Our target was the Bacillaceae response regulator known as stage 0 sporulation protein F.

Here is its sequence: MIVDDQPGIRLLLEEILKTEGYEIKTAENGKEALDKIVNQPPDLLMVDYKLPIMDASALLHRLEESGVVVPAILMSGLAEELEGKKDQFPMVEEIFAKPFNIEDARERVNRILAKKTNN

And here is the starting nanobody, numbered sequentially like the target: QVQLQESGGGLVQAGGSLRLSCATSTHISSILFMAWFRQAPGKEREFVAVLSRSGGFADYANSVKNRFTISRDNAKNTVYLQMNSLKPEDTAVYYCAALLQVADLRKDEYYKNWGQGTQVTVSS

Predicted complex (target, then binder):
């Protein structure tokens, strides 16, 4: 699942990851994401750290309270915002500081999902 | 390195129209977003418009919304800015830019590839 309030970024990431053969769901805020994840948990969550209505921290806390276990990638334009978040949230596997290369992002997503399939 | 060349600038009366072109030297599929920025004398460079590589997403600064249209011709590796209902406030050097990484689409600091600019002058 891709959670980002910027439609251009959501569309780009959806297009790239569909080329890898993944089924993509999207959300534009943390509340929409929470509702969708609880109804049908994805294999991987890509979430922008800053979201309207419900931010990424609130989303991750709600998922932990619900007993949902989903590997997550945090994305942010401010490195200071991401400091310590990997330790704070067990679900966070990777941090993508913007700007990031789309090819590197594709490879890291593939690696995370391959671990889930093989393990 | 992506190379960009703007054309189509000039002098036009208020209420008139111009179409700017931005030719690229590289396959447009390697560029995630194409954007137009502008800079008036004594002012900072500002965002004007952006178009995704698929053409499925476009966004505009509020000051130009409903007057300007960004588009592309993939066969010609060219991005266009159609500027209608031009105002003296639109007078600026217009820059074409390419975004090759995932970042904020409106911030010029993330665009690493720029054209040389084309002057648009709107007379009152």
């Amino acid at each position: 699942m891709i959670v980002d309030d910027q439609p251009g970024i959501r569309l780009l990431l959806e297009e790239i990851l569909k080329t890898e053969g993944y089924e993509i769901k999207t959300a534009e805020n943390g509340k929409e994401a929470l509702d969708k994840i609880v109804n049908q948990p994805p294999d991987l969550l890509m979430v922008d750290y800053k979201l309207p209505i419900m931010d990424a921290s609130a989303l991750l806390h709600r998922l932990e309270e619900s007993g949902v276990v989903v590997p997550a990638i945090l994305m942010s334009g401010l490195a200071e915002e991401l400091e310590g978040k990997k330790d704070q949230f067990p679900m966070v596997e990777e941090i993508f500081a913007k700007p990031f290369n789309i090819e590197d992002a594709r490879e890291r997503v593939n690696r995370i999902l391959a671990k889930k399939t093989n393990n | 390195q992506v190379q960009l060349q703007e054309s189509g600038g000039g002098l036009v009366q208020a209420g008139g129209s111009l179409r700017l072109s931005c030719a690229t030297s590289t396959h447009i599929s390697s560029i995630l977003f194409m954007a137009w920025f502008r800079q008036a004398p004594g002012k900072e460079r500002e965002f004007v418009a952006v178009l995704s590589r698929s053409g499925g997403f476009a966004d505009y600064a509020n000051s130009v919304k409903n007057r300007f249209t960004i588009s592309r011709d993939n066969a010609k590796n060219t991005v266009y800015l159609q500027m209608n209902s031009l105002k003296p406030e639109d007078t600026a050097v217009y820059y074409c830019a390419a975004l090759l990484q995932v970042a904020d689409l409106r911030k010029d600091e993330y665009y690493k590839n720029w054209g040389q600019g084309t002057q648009v002058t709107v007379s009152s």

Every structure and outcome here was computed rather than measured, with each effect judged by comparing modelled interfaces.

## Step 1: Position 57

We begin in the binder's CDR2 with Phe57 to Tyr. The phenylalanine rested against the target's Pro7 and Gly8. Predicted binding was essentially unchanged, so the starting design remained the current lead. The tyrosine kept both contacts and reached target Leu11, while binder Ser54 lost its hydrogen bond to target Glu15. Perhaps the gain and the loss cancelled.

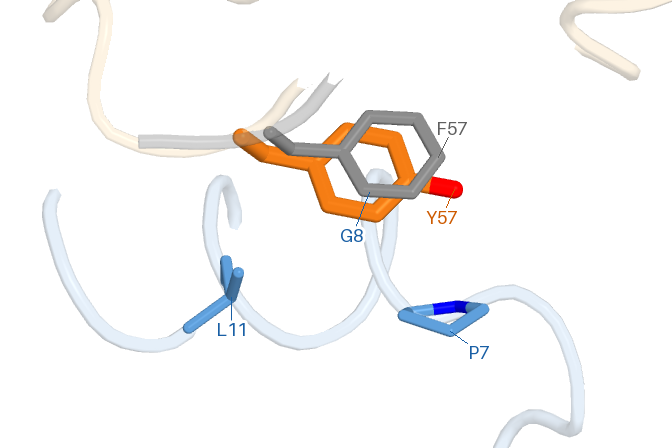
Phe57 to Tyr, with the old side chain gray, the new one orange, and target Pro7, Gly8 and Leu11 blue. Each close-up shows one of several predicted models, with close polar atoms joined by dashes; some don't hold up in repeat predictions, and the text doesn't count them.

## Step 2: Position 32

Next came Leu32 to Glu in CDR1, where the leucine touched the target's Leu12 and Ile102. This mutation came out far behind in the prediction. The binder could no longer be placed reliably, plausibly because a charged carboxylate is costly to bury against two hydrocarbon side chains.

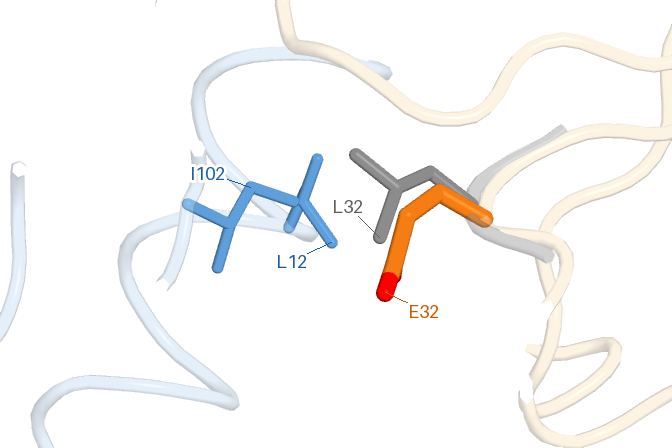
Leu32 to Glu beside target Leu12 and Ile102.

## Step 3: Positions 33, 54 and 110

Three binder mutations arrived together: Phe33 to Gly, Ser54 to Asp and Tyr110 to Met. Phe33 had covered target Gly8, Ile9 and Leu12, Ser54 had bonded to target Glu15, and Tyr110, in CDR3, had leaned on target Pro99.

The calculation strongly disfavored the set and gave no dependable arrangement. Stripping away a ring and putting an acid near a glutamate could both have hurt, but we can't separate their effects.

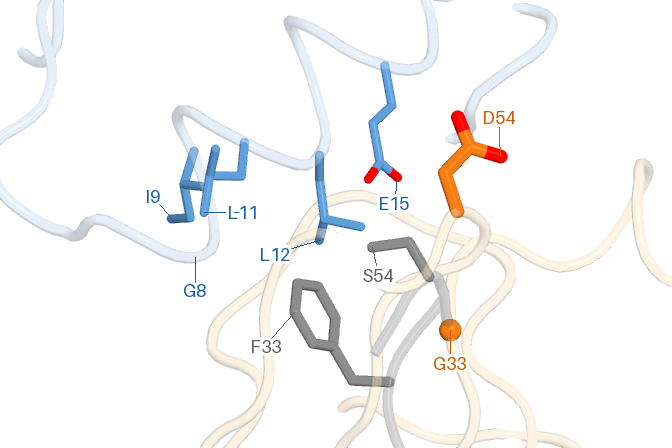
Ser54 to Asp and Phe33 to Gly, with target Gly8, Ile9, Leu11, Leu12 and Glu15.

## Step 4: Position 33

What about Phe33 to Trp, which enlarged the binder's ring over target Gly8, Ile9 and Leu12? It was predicted to bind worse, and its placement was uncertain. A glycine leaves room on a helix for a ring to lie close, but the indole may have been too broad for this spot.

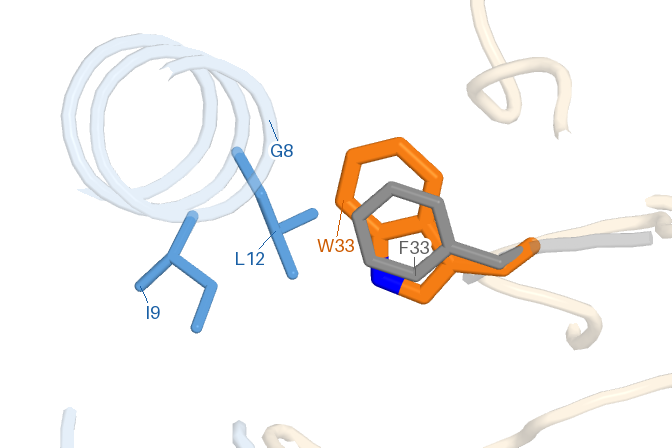
Phe33 to Trp near target Gly8, Ile9 and Leu12.

## Step 5: Position 105

In CDR3, Leu105 to Gly changed another residue lying against the target's Gly8 and Ile9. Predicted binding was much weaker, with no trustworthy contacts to inspect. Glycine presumably left that nonpolar patch uncovered, and it may also have loosened the loop.

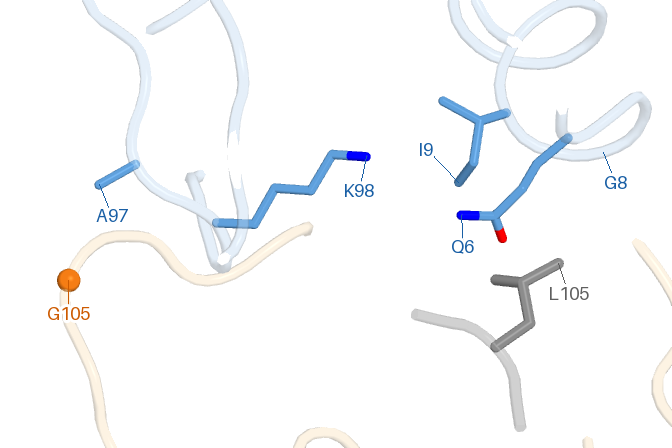
Leu105 to Gly, overlaid on the earlier pose, with target Gln6, Gly8, Ile9, Ala97 and Lys98.

## Step 6: Positions 32, 54 and 101

This step combined Leu32 to Val, Ser54 to Gly and Gln101 to Asn. On the target, the leucine had met Leu12 and Ile102, the serine Glu15, and the CDR3 glutamine Pro99 and Phe100.

The result was a far poorer predicted binder with no settled position. All three side chains got shorter, so lost reach is one possible explanation.

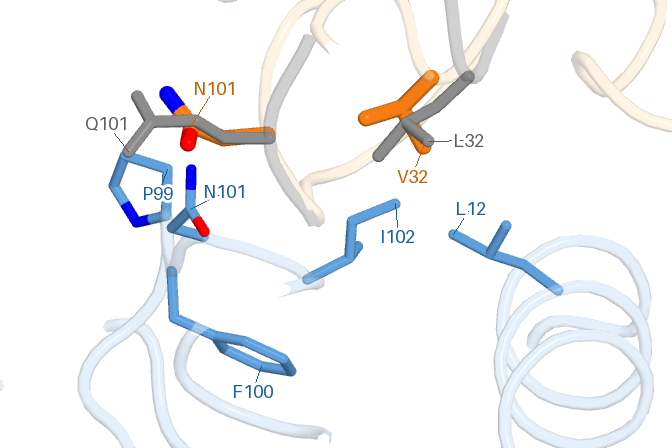
Binder Gln101 to Asn and Leu32 to Val, with target Leu12, Pro99, Phe100, Asn101 and Ile102.

## Step 7: Positions 52, 104 and 110

Here the mutations were Ser52 to Arg, Asp104 to Phe and Tyr110 to Phe. Ser52, in CDR2, had no consistent partner, while in CDR3 Asp104 grazed target Gln6 and Tyr110 touched target Pro99.

This variant was predicted to bind much worse, and its docking was unclear. The old contacts explain little, though two bulky newcomers might have crowded the loops.

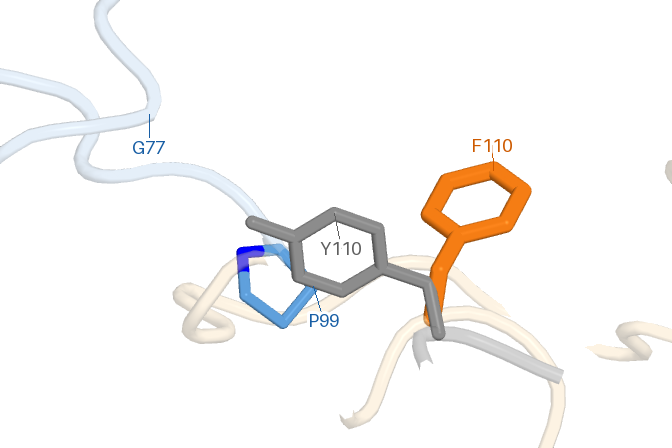
Tyr110 to Phe, superimposed on the earlier pose, with target Gly77 and Pro99.

## Step 8: Position 32

Leu32 to Phe kept the binder hydrophobic where it met target Leu12 and Ile102. The mutation was heavily disfavored by the calculation, which found no convincing complex. Taken with the glutamate result, this suggested that the site depended on leucine's size and shape as well as its greasiness.

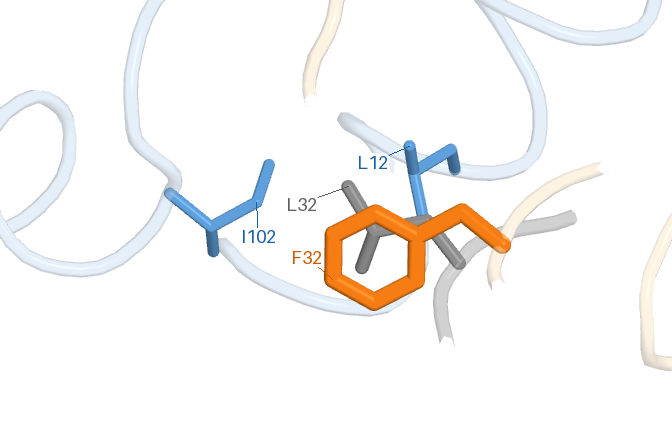
Leu32 to Phe next to target Leu12 and Ile102.

## Step 9: Positions 32, 57 and 104

Leu32 to Phe appeared again, with Phe57 to Tyr and Asp104 to Pro. The original residues had touched, respectively, the target's Leu12 and Ile102, its Pro7 and Gly8, and, faintly, its Gln6.

The trio fell far behind in the prediction, with no reliable geometry. Phe32 had caused a large drop by itself and could account for this one, so we learned little about the proline.

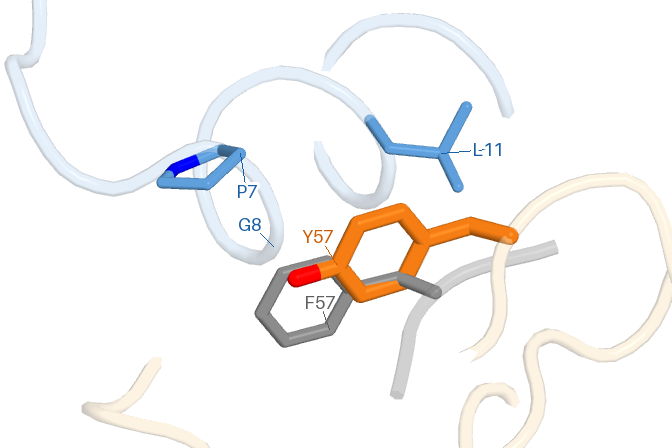
Phe57 to Tyr with target Pro7, Gly8 and Leu11.

## Step 10: Positions 32, 54 and 110

Now consider Leu32 to Thr, Ser54 to Arg and Tyr110 to Ser. These replaced the binder's partners for target Leu12 and Ile102, for Glu15, and for Pro99.

Predicted binding was weaker. You might imagine the arginine pairing with target Glu15, but the model was too uncertain to show that. The two small polar replacements may have given up useful nonpolar contact.

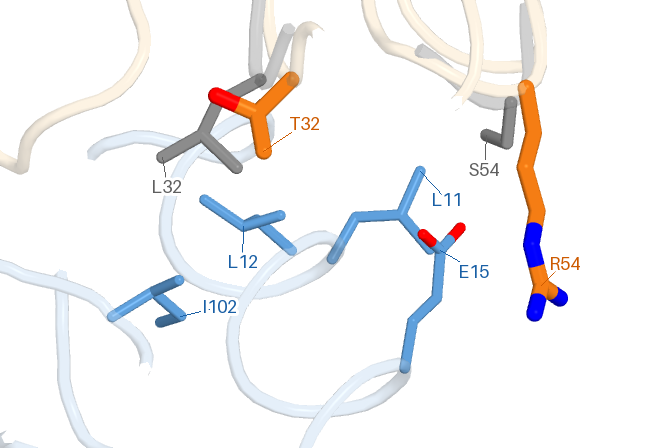
Leu32 to Thr and Ser54 to Arg, placed on the earlier pose, with target Leu11, Leu12, Glu15 and Ile102.

## Step 11: Position 33

Phe33 to Leu exchanged the ring over target Gly8, Ile9 and Leu12 for a branched chain. That made a much poorer predicted binder, without a well-defined orientation. Since tryptophan had cost less, I read this site as preferring a flat aromatic face of about phenylalanine's size.

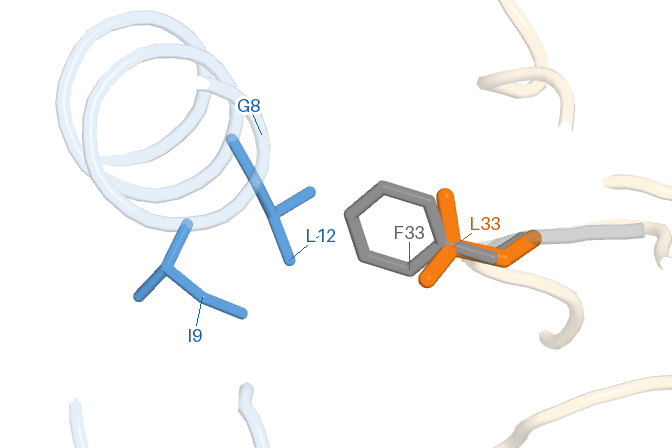
Phe33 to Leu, overlaid on the earlier pose, with target Gly8, Ile9 and Leu12.

## Step 12: Positions 32, 105 and 110

Then came Leu32 to Tyr, Leu105 to Val and Tyr110 to Ile. The old residues had sat against the target's Leu12 and Ile102, its Gly8 and Ile9, and its Pro99.

The calculation disfavored them by a wide margin and left the interface unresolved. Tyr32 may have fitted as awkwardly as phenylalanine, although either companion could have contributed. The starting design was still the current lead.

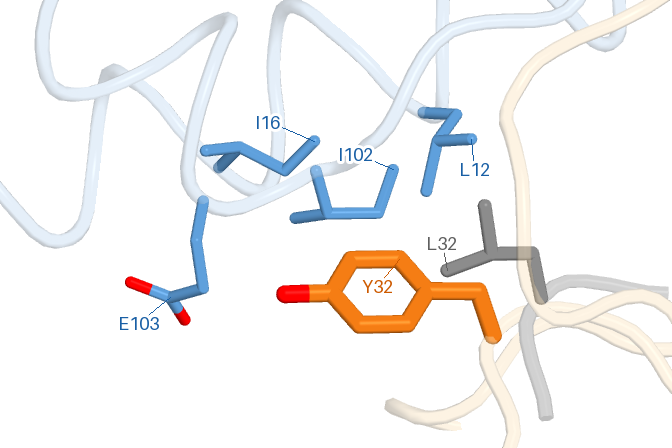
Leu32 to Tyr among target Leu12, Ile16, Ile102 and Glu103.

## Step 13: Position 103

Ala103 to Gly removed a CDR3 methyl group that touched target Pro99. This design was predicted to bind better and became the current lead.

The glycine only brushed target Gln6, Ile9 and Lys98, so look at its neighbours. The backbone of binder Leu105 gained a hydrogen bond to target Gln6, and binder Tyr110 picked up target Lys98. Meanwhile, binder Leu32 lost target Ile102, and Ser54 lost its bond to target Glu15. Glycine's small size and backbone freedom probably let CDR3 settle more snugly.

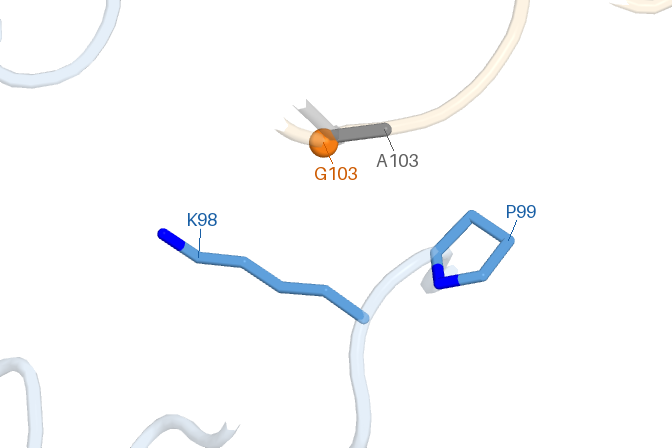
Ala103 to Gly beside target Lys98 and Pro99.

## Step 14: Positions 32, 103 and 104

On that background came Leu32 to Val, Gly103 to Gln and Asp104 to Ser. The leucine had rested on target Leu12, the glycine had skimmed target Gln6, Ile9 and Lys98, and the aspartate had just reached that same Gln6.

Predicted binding was far weaker, and no clear binding mode emerged. Glutamine may have taken away the room that glycine created, though it wasn't tested alone.

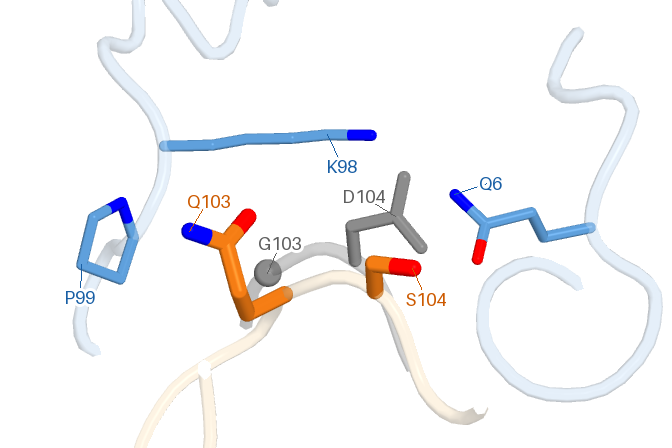
Gly103 to Gln and Asp104 to Ser, with target Gln6, Lys98 and Pro99.

## Step 15: Position 105

The next mutation was Leu105 to Tyr. This binder leucine covered target Gly8 and Ile9, with its backbone bonded to target Gln6. The variant came out ahead in the prediction and took over as the current lead, keeping Gly103.

Tyrosine lay across target Gln6, Gly8 and Ile9 and hydrogen-bonded to the Gly8 backbone. Binder Asp104 gained a hydrogen bond to target Gln6, while Leu32 and Ser54 recovered their contacts with target Ile102 and Glu15. Tyrosine likely suited the start of this helix because it offered both a nonpolar face and a polar group, where glycine had offered no side chain at all.

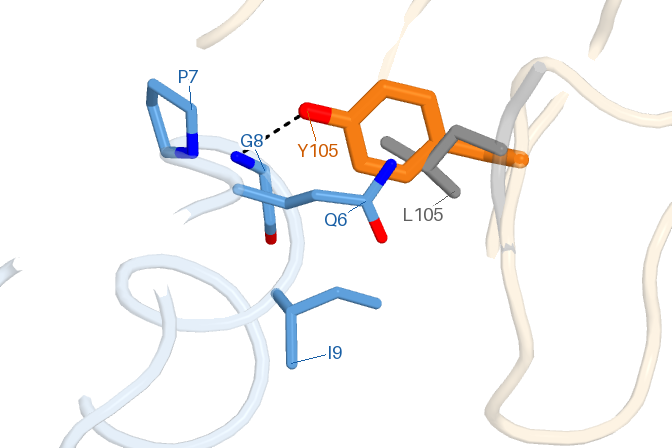
Leu105 to Tyr with target Gln6, Pro7, Gly8 and Ile9.

## Step 16: Positions 52, 53 and 57

Back in CDR2, we had Ser52 to Asp, Arg53 to Trp and Phe57 to Tyr. The serine and arginine had made only glancing contact with target Leu11 and Ile16, respectively, and the phenylalanine had sat on target Pro7 and Gly8. The calculation favored this combination, and all three mutations joined the current lead.

Trp53 settled against target Leu12 and Glu15, Tyr57 added target Leu11, and Asp52 had no lasting partner. Binder Leu32 and Val102 lost contact with target Ile102, and the Ser54 bond to target Glu15 disappeared. Broader aromatic coverage of the helix may have outweighed those losses. Tryptophan is a tempting explanation, since Tyr57 alone had been neutral earlier, but no variant isolated it.

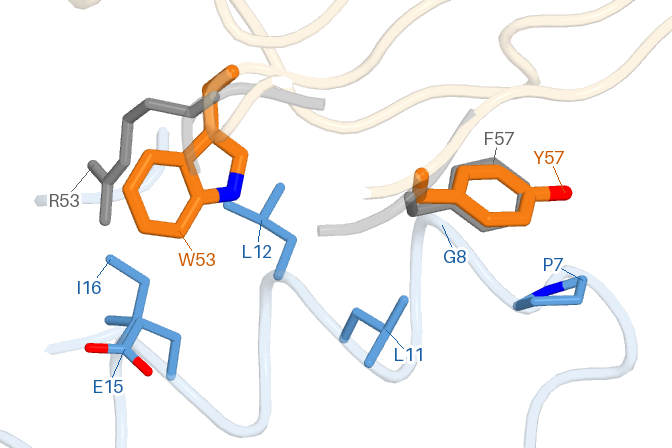
Phe57 to Tyr and Arg53 to Trp, with target Pro7, Gly8, Leu11, Leu12, Glu15 and Ile16.

## Step 17: Positions 101, 103 and 104

CDR3 then received Gln101 to Leu, Gly103 to Leu and Asp104 to Leu. The glutamine had lain against target Pro99 and Phe100, the glycine had lightly touched target Gln6, Ile9 and Lys98, and the aspartate had bonded to Gln6.

This version was predicted to bind far worse and couldn't be positioned with any certainty. Leucine cannot replace aspartate's side-chain hydrogen bond, and bulk at 103 may have pushed the loop away.

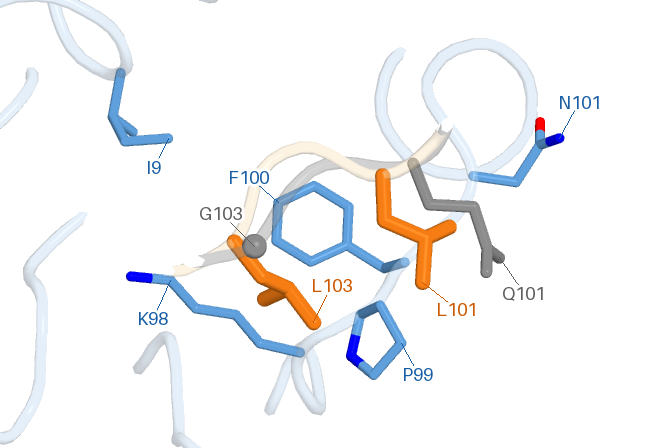
Gly103 to Leu and Gln101 to Leu, set on the earlier pose, with target Ile9, Lys98, Pro99, Phe100 and Asn101.

## Step 18: Positions 57, 104 and 105

This step brought Tyr57 to His, Asp104 to Gly and Tyr105 to Asp. Tyr57 had covered target Pro7, Gly8 and Leu11, Asp104 had bonded to target Gln6, and Tyr105 had spanned target Gln6, Gly8 and Ile9.

The design finished far behind the current lead in the prediction, its contacts undetermined. Putting a charge on a largely nonpolar patch was one plausible cost, alongside lost ring surface and hydrogen bonds.

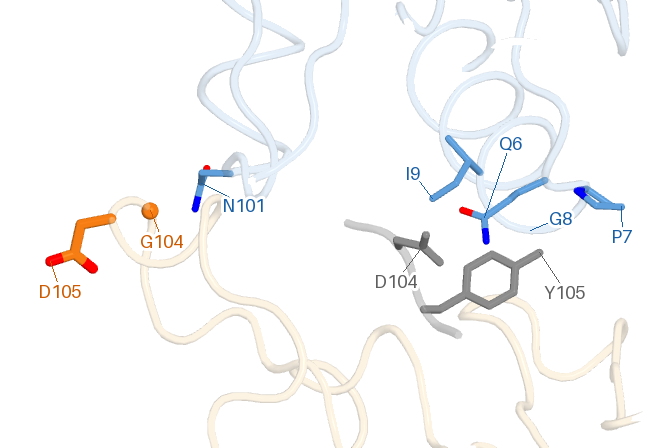
Tyr105 to Asp and Asp104 to Gly, overlaid on the earlier pose, with target Gln6, Pro7, Gly8, Ile9 and Asn101.

## What the predictions favored

The best design came from step 16 and carried Ser52 to Asp, Arg53 to Trp, Phe57 to Tyr, Ala103 to Gly and Leu105 to Tyr. It was a far better predicted binder than the start, with a confidently modelled interface.

Here is its sequence: QVQLQESGGGLVQAGGSLRLSCATSTHISSILFMAWFRQAPGKEREFVAVLDWSGGYADYANSVKNRFTISRDNAKNTVYLQMNSLKPEDTAVYYCAALLQVGDYRKDEYYKNWGQGTQVTVSS

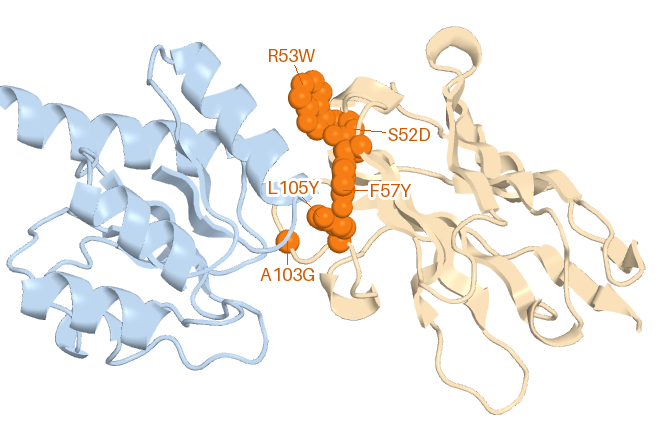
The whole final complex, with the target pale blue, the binder pale orange, and side chains that differ from the start as orange spheres.

So what did this target want? Along its helix from Pro7 to Glu15, the predictions favored a largely aromatic cover: binder Phe33 and Tyr105 over target Gly8 and Ile9, Trp53 against target Leu12 and Glu15, and Tyr or Phe at binder position 57. Binder position 32, beside target Leu12, did best as leucine.

At the target's loops, they favored a close-fitting CDR3 with glycine at 103. Binder Gln101 lay on target Pro99 and Phe100, and Val102, which was never varied, paired backbone to backbone with that phenylalanine. Binder Asp104 supplied a polar partner for target Gln6. Binder Glu109 and Tyr110 met target Leu78, with the tyrosine bonding to its backbone and also touching target Lys98 and Pro99.

The clearest things to avoid in the binder were an acid or a ring at 32, a larger or nonaromatic residue at 33, and loss of the side chain at 105. Bulk at 103, an acid at 105 and replacements at 101, 104 or 110 were disfavored only in combinations, so those warnings are softer. Overall, the predictions favored closely fitted nonpolar side chains on the helix, with room for CDR3 to make its hydrogen bonds alongside.